# Nanobody design against a Microvirga helix-turn-helix protein

The target is a helix-turn-helix domain-containing protein from Microvirga: MQIASSGGRRLRHAALAGRKLALETGRTVTRKELSAAARDAGKALDLRPAQRAVLSELVACWGEQEWERLLVWPSNDYFMTRTGLTERAIRRILRQLVDLQLVTPKDSPNGKRFAVKDLAGQVVDAFGFDLTPVYARRGDWAVMLLEQKQLREV

The starting nanobody, numbered sequentially along its chain: QVQLVESGGGLVQAGASLRLSCAASGSLAGLSIYAMGWYRQAPGKQRELVAAIASSSGYTNYADSVKGRFTISRDRAKNMVYLQMNSLKPEDTAVYYCNFPYYYRGNAGSSWGQGTQVTVSS

Here is the predicted structure of the unmutated complex.
Amino acid sequence: MQIASSGGRRLRHAALAGRKLALETGRTVTRKELSAAARDAGKALDLRPAQRAVLSELVACWGEQEWERLLVWPSNDYFMTRTGLTERAIRRILRQLVDLQLVTPKDSPNGKRFAVKDLAGQVVDAFGFDLTPVYARRGDWAVMLLEQKQLREV
Amino acid sequence: QVQLVESGGGLVQAGASLRLSCAASGSLAGLSIYAMGWYRQAPGKQRELVAAIASSSGYTNYADSVKGRFTISRDRAKNMVYLQMNSLKPEDTAVYYCNFPYYYRGNAGSSWGQGTQVTVSS
Repeated sequence: MQIASSGGRRLRHAALAGRKLALETGRTVTRKELSAAARDAGKALDLRPAQRAVLSELVACWGEQEWERLLVWPSNDYFMTRTGLTERAIRRILRQLVDLQLVTPKDSPNGKRFAVKDLAGQVVDAFGFDLTPVYARRGDWAVMLLEQKQLREV
Repeated sequence: QVQLVESGGGLVQAGASLRLSCAASGSLAGLSIYAMGWYRQAPGKQRELVAAIASSSGYTNYADSVKGRFTISRDRAKNMVYLQMNSLKPEDTAVYYCNFPYYYRGNAGSSWGQGTQVTVSS
């Protein structure tokens, strides 16, 4: 009945589901793969242009990292500058992407988004968004897109 | 390169069952197969989707004409996909192909097999 809300039980369940989907091991994700998964998700779910723009900017923030770490930490100001959207619109769209199980929030105690680095300057953790769900669900997007293609060919 | 081999086709009578198999082989290192599908093409017709399955989640989609009669399944460890075809009808006569979309070193690709003939007589 209820649509997922900020910080609620449904949001927590979505985050757990996304993380379980990301437990495939032995694979190094490339930016091309992540970008393709995000584009396919946009098509499969018929995302609105602003949602696609924000999802695309989330992917653009991602540097090549270990497979299991599809973390990004852009500020709302980053999104405003890149998309031209208001902060209120950015907050709403990020919530929508979380509710659609495309990304998982990883919140810090004070709500700020940042990376945690070791003494060698390597990123070892971050607080922001985990992009794993959009990538891990790439098979779902593919099956949905195949259905859409079949319907158009009739 | 990914090689796909379909098998299990044949000539059967209406109402019979067949089980198609498709194996992916060749150089699989670095390959990410994330969905698998079966298509068919009857003479003079366009290739149509029969069924597809998401590798990780098991999410499926079926053509309306086969819902309730055909079941797609996969074995992720063996990179195999199957199509159980029950209650076969003459209109199911076609060459059946499998298709695996994949990523290889960041590049999207897909492979098609040579196909297996299924013929259903009245």

All structures and outcomes here are computed predictions, with no experimental check behind them.

## CDR2 and the target helix around V143

The first candidate, A52K/S57R, is predicted to disfavor complex formation strongly. In the starting binder's CDR2, A52 rests against target V143 and S57 hydrogen-bonds to target D140. The long, positive replacements may be too bulky, but the model finds no reliable pose, and neither mutation can be blamed alone.

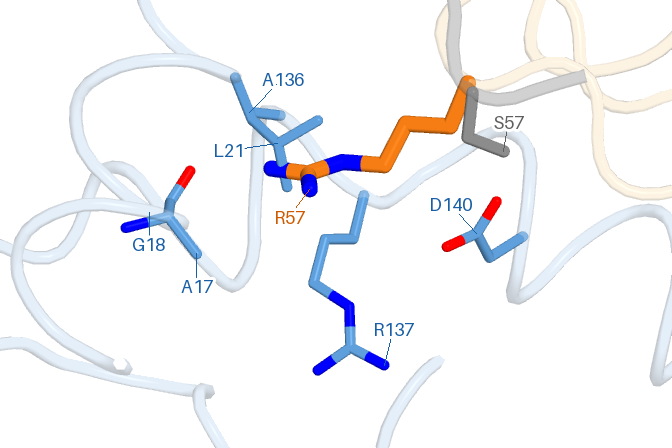
S57R, overlaid on the earlier pose near target R137 and D140, with the old side chain gray, the new one orange and target residues blue. These views use one predicted model apiece and draw its polar contacts as dashes; some don't hold up in repeat predictions, and the text doesn't count them.

S57Y/N61H is a large predicted loss for binding. Binder Y57 gives up the hydrogen bond to target D140 and leans on target R137, while H61 still meets target E147. The binder shifts and loses its packing against target R27 and Q150, perhaps to accommodate the new rings.

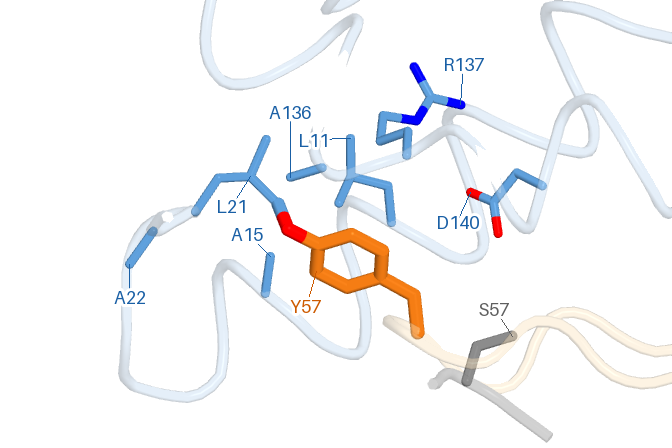
S57Y with target L21, R137 and D140.

It would seem that L31G/A52R/I53T/A54I leaves predicted affinity far lower. Binder L31 and I53 only graze the target, whereas A52 and A54 sit directly on target V143 and G139. Crowding at the two alanine sites is plausible, though there is no dependable pose to confirm it.

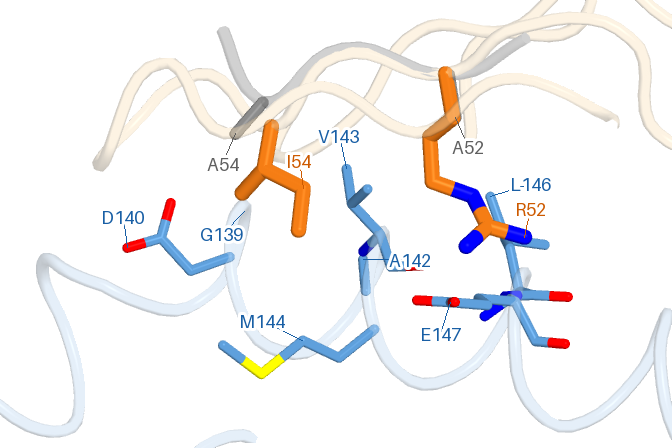
A54I and A52R, overlaid on the earlier pose beside target G139, D140 and V143.

## CDR3 and CDR1

Swapping in A108Y is expected to make the nanobody a weaker binder. Neither side chain makes a lasting target contact from this CDR3 position, but neighboring N107 loses its hydrogen bond to target K32. That suggests an indirect effect on the loop's shape.

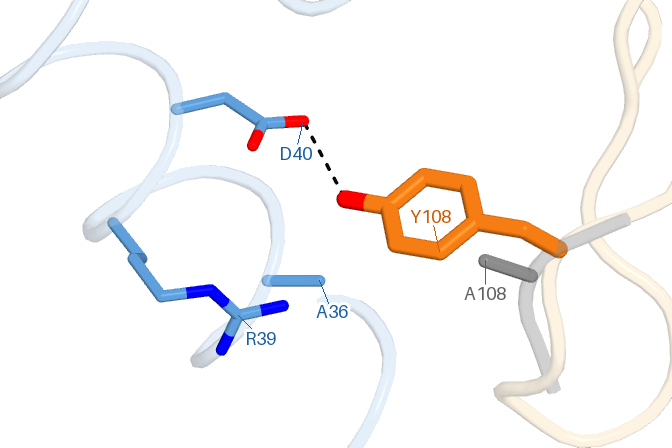
A108Y with target A36, R39 and D40.

In the model, S32D/Y34F/A35L/Y103F likely disfavors complex formation, and by a wide margin. In the running best, binder S32 hydrogen-bonds to target R138, Y34 covers target R138, G139 and A142, and Y103 lies on target E33 and A36. Binder A35 just brushes the helix, so leucine may not fit, or the Y34 hydroxyl may matter. Without a trustworthy pose, the cause stays open.

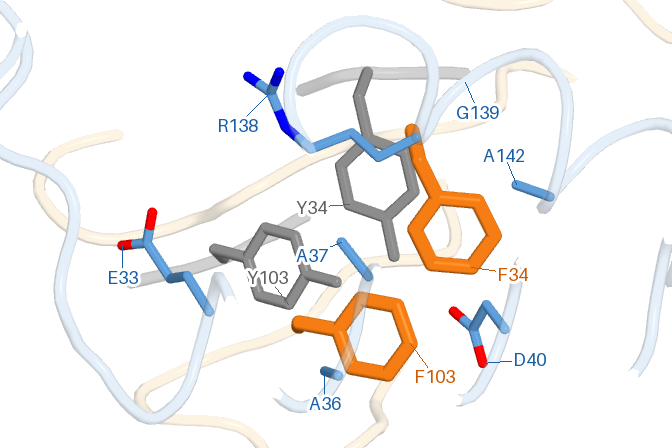
Y34F and Y103F, overlaid on the earlier pose near target E33, A36, R138 and A142.

## CDR2 along target G139 to E147

N61R is a computed loss for binding. Binder N61 sits against target E147, but the arginine forms no salt bridge there and merely skims target V143. The pose moves and contacts with target Q150 and K32 disappear, so a nearby opposite charge appears insufficient in this setting.

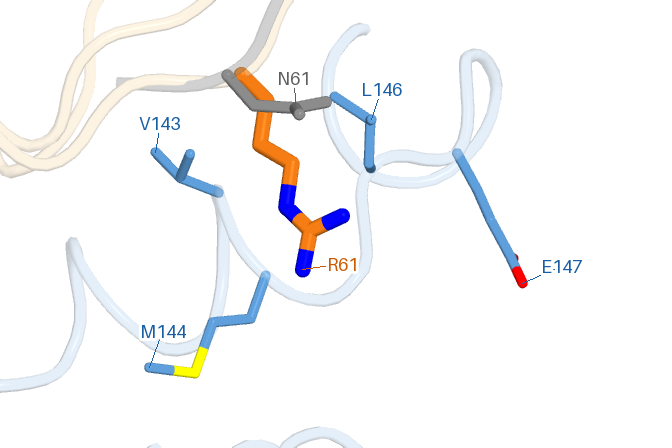
N61R with target V143 and E147.

Y59L would seem to leave modelled affinity much lower. The binder's tyrosine lies across target V143 and M144, and with leucine no convincing complex emerges. Leucine is hydrophobic too, which suggests that this patch needs the reach or flat face of the ring.

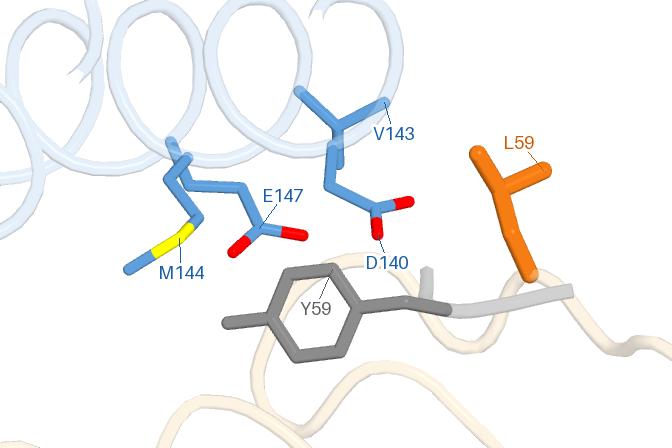
Y59L with target V143 and M144.

Swapping in A54G is predicted to give a far weaker binder, with no settled pose. The methyl of binder A54 nestles against target G139, where the absent side chain allows a close approach. Removing it probably leaves a gap or loosens CDR2.

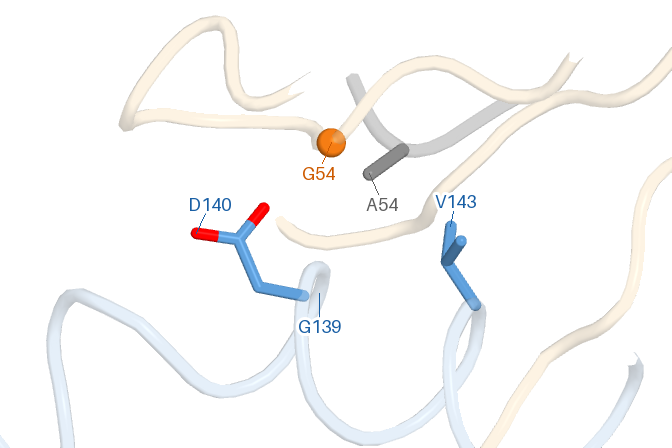
A54G with target G139, D140 and V143.

## The charged edges of the interface

L31I/S56G/Y103F/R105D likely leaves predicted complex formation about unchanged. Binder positions 31, 56 and 105 have little contact to lose. F103 keeps the ring on target E33 and A36 and also reaches target R138, so the hydroxyl looks dispensable. The starting design remains the running best.

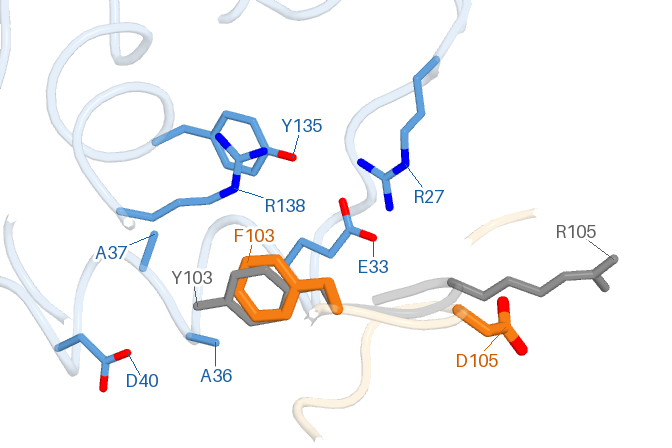
Y103F and R105D with target E33, A36 and R138.

S32D/S56V/T60Y/N61R is a predicted gain for binding and becomes the running best. Binder D32 forms salt bridges with target R27 and R138 and a hydrogen bond to target Y135, a natural fit for a carboxylate. Binder R61 now pairs with target E147 and lies against target V143, while V56 and Y60 make only glancing contact. Elsewhere, binder Y59 picks up target D140 and L49 loses target Q150.

N61R fares worse alone, and S32D appears in an earlier losing candidate, so context evidently matters. The salt bridges are a plausible explanation, but no single mutation can take the credit.

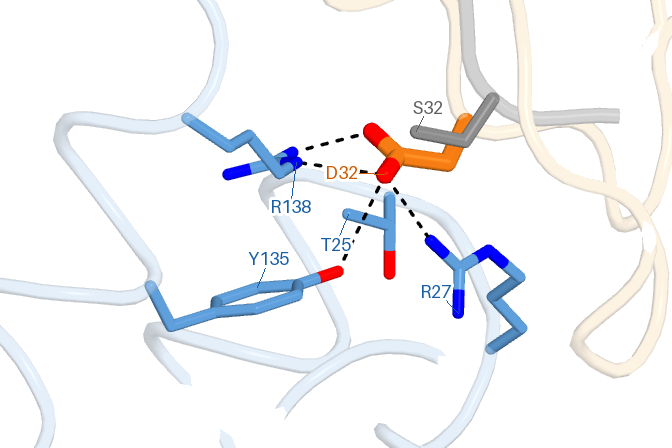
S32D with target R27, Y135 and R138.

It would seem that D32E/Y60R/R61Y/Y103F leaves computed affinity about where it was. Binder E32 keeps both salt bridges but comes close to the like-charged target E33. Binder Y61 touches target E147 without a charge pair, while Y59 gains a hydrogen bond to that glutamate and the G106 backbone loses one to target E33. These changes may roughly cancel, and none is kept.

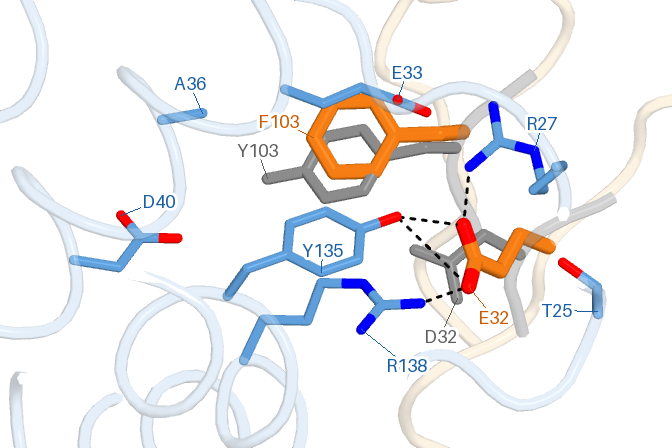
D32E and Y103F with target R27, E33 and R138.

## The CDR2 tip and its flank

Swapping in L31I/S57G is expected to weaken binding. Binder position 31 grazes target R27 either way, but G57 lacks the hydroxyl that bonded to target D140. The pose shifts, taking binder R61 off target V143. The missing serine is the likelier cause, and a new backbone hydrogen bond between binder Y59 and target D140 apparently does not compensate.

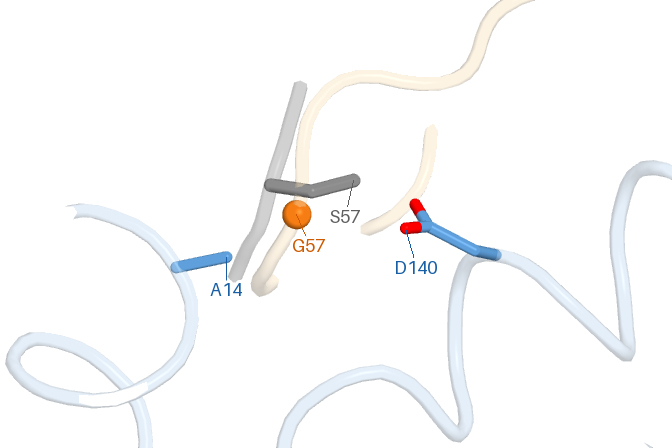
S57G near target A14 and D140, with the old binder overlaid on the new pose.

Y60F is predicted to leave complex formation essentially unaffected. Either ring only skims target V143, so the hydroxyl seems to have little to do at the interface. The running best keeps Y60.

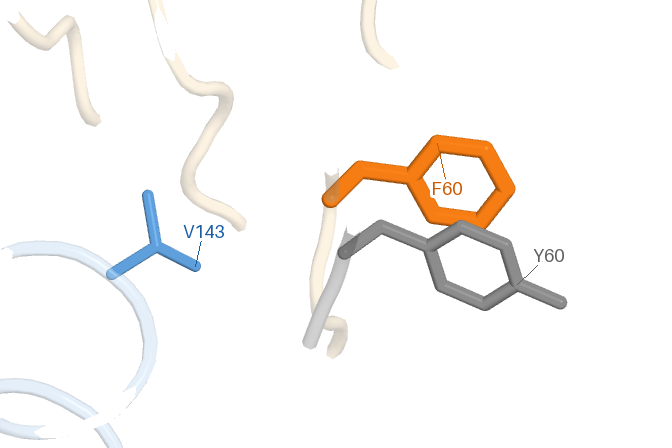
Y60F with target V143.

V56N is a modelled gain for binding and is carried forward. The binder's valine barely reaches target E24 and A136, whereas asparagine rests on target L21 and hydrogen-bonds to the backbone of target A136. Framework L49 also regains target Q150. The amide probably helps by supplying a polar partner that valine cannot.

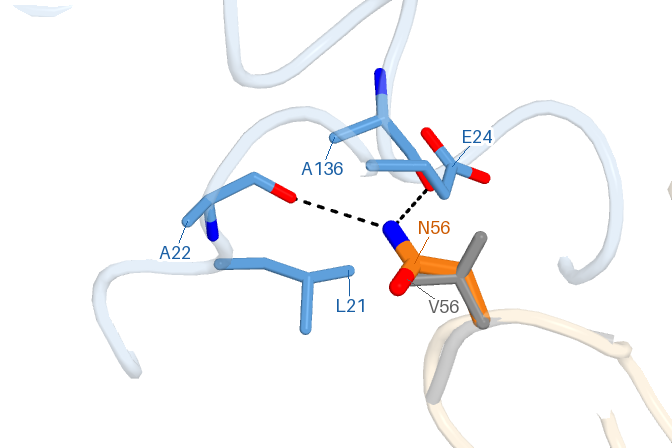
V56N near target L21, E24 and A136, with the old binder overlaid on the new pose.

## CDR3 between target A36 and L146

Y103F alone would seem to leave predicted affinity about the same. Both rings contact target E33, A36 and R138, consistent with the ring doing the work. The running best is unchanged.

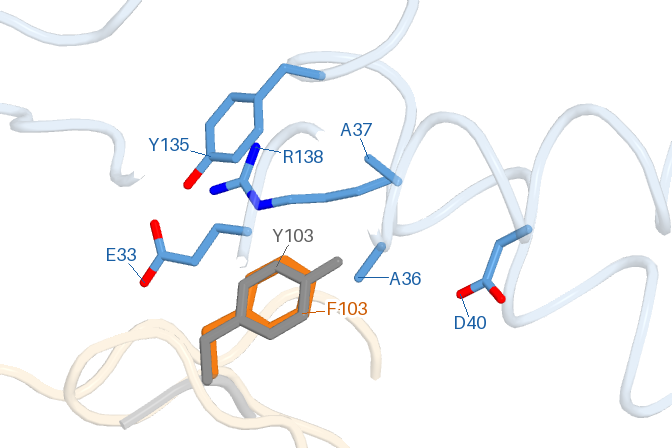
Y103F with target E33, A36 and R138.

Swapping in P101H/Y103F is predicted to give a stronger binder, and both mutations are kept. Binder P101 has no stable target contact, but H101 reaches target L146, and F103 preserves the tyrosine's contacts. Since Y103F alone is neutral on the same background, the gain points to P101H, probably through added packing on the leucine.

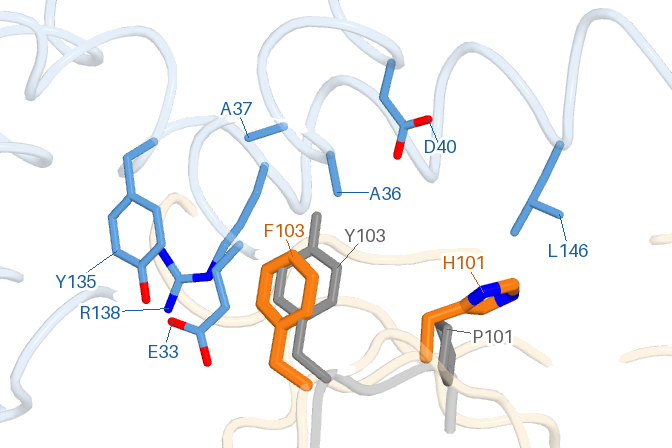
P101H and Y103F with target E33, A36, R138 and L146.

## The whole interface

The best design overall carries S32D/S56N/T60Y/N61R/P101H/Y103F. It is predicted to bind far better than the start, and its interface is modelled with confidence.

Final sequence: QVQLVESGGGLVQAGASLRLSCAASGSLAGLDIYAMGWYRQAPGKQRELVAAIASNSGYYRYADSVKGRFTISRDRAKNMVYLQMNSLKPEDTAVYYCNFHYFYRGNAGSSWGQGTQVTVSS

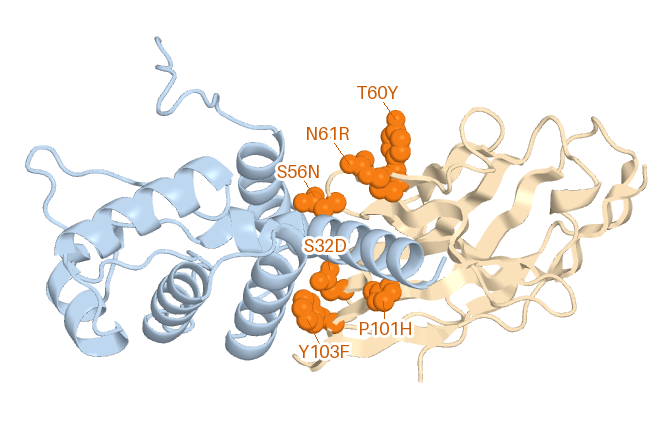
The final complex, with the target pale blue, the binder pale orange and side chains that differ from the start as orange spheres.

The predictions favor a close fit along the target helix from R138 to Q150. On the binder, that means small alanines at 52 and 54, tyrosine at 59 over target V143 and M144, and Y34, L49 and H101 covering the rest of that face. Position 103 accepts either tyrosine or phenylalanine.

Around this core, they favor matched polar groups on the binder: an acid at 32 between target R27 and R138, asparagine at 56 for the target A136 backbone, and serine at 57 for target D140. Binder R61 pairs with target E147, but only alongside other mutations. The final model also links binder N107 to target K32 and framework R76 to target E24.

They argue against trimming binder A54 to glycine, replacing Y59 with leucine, or placing tyrosine at 108. Bulky residues at 52, 54 and 57 also look risky, although that evidence comes only from combined mutations.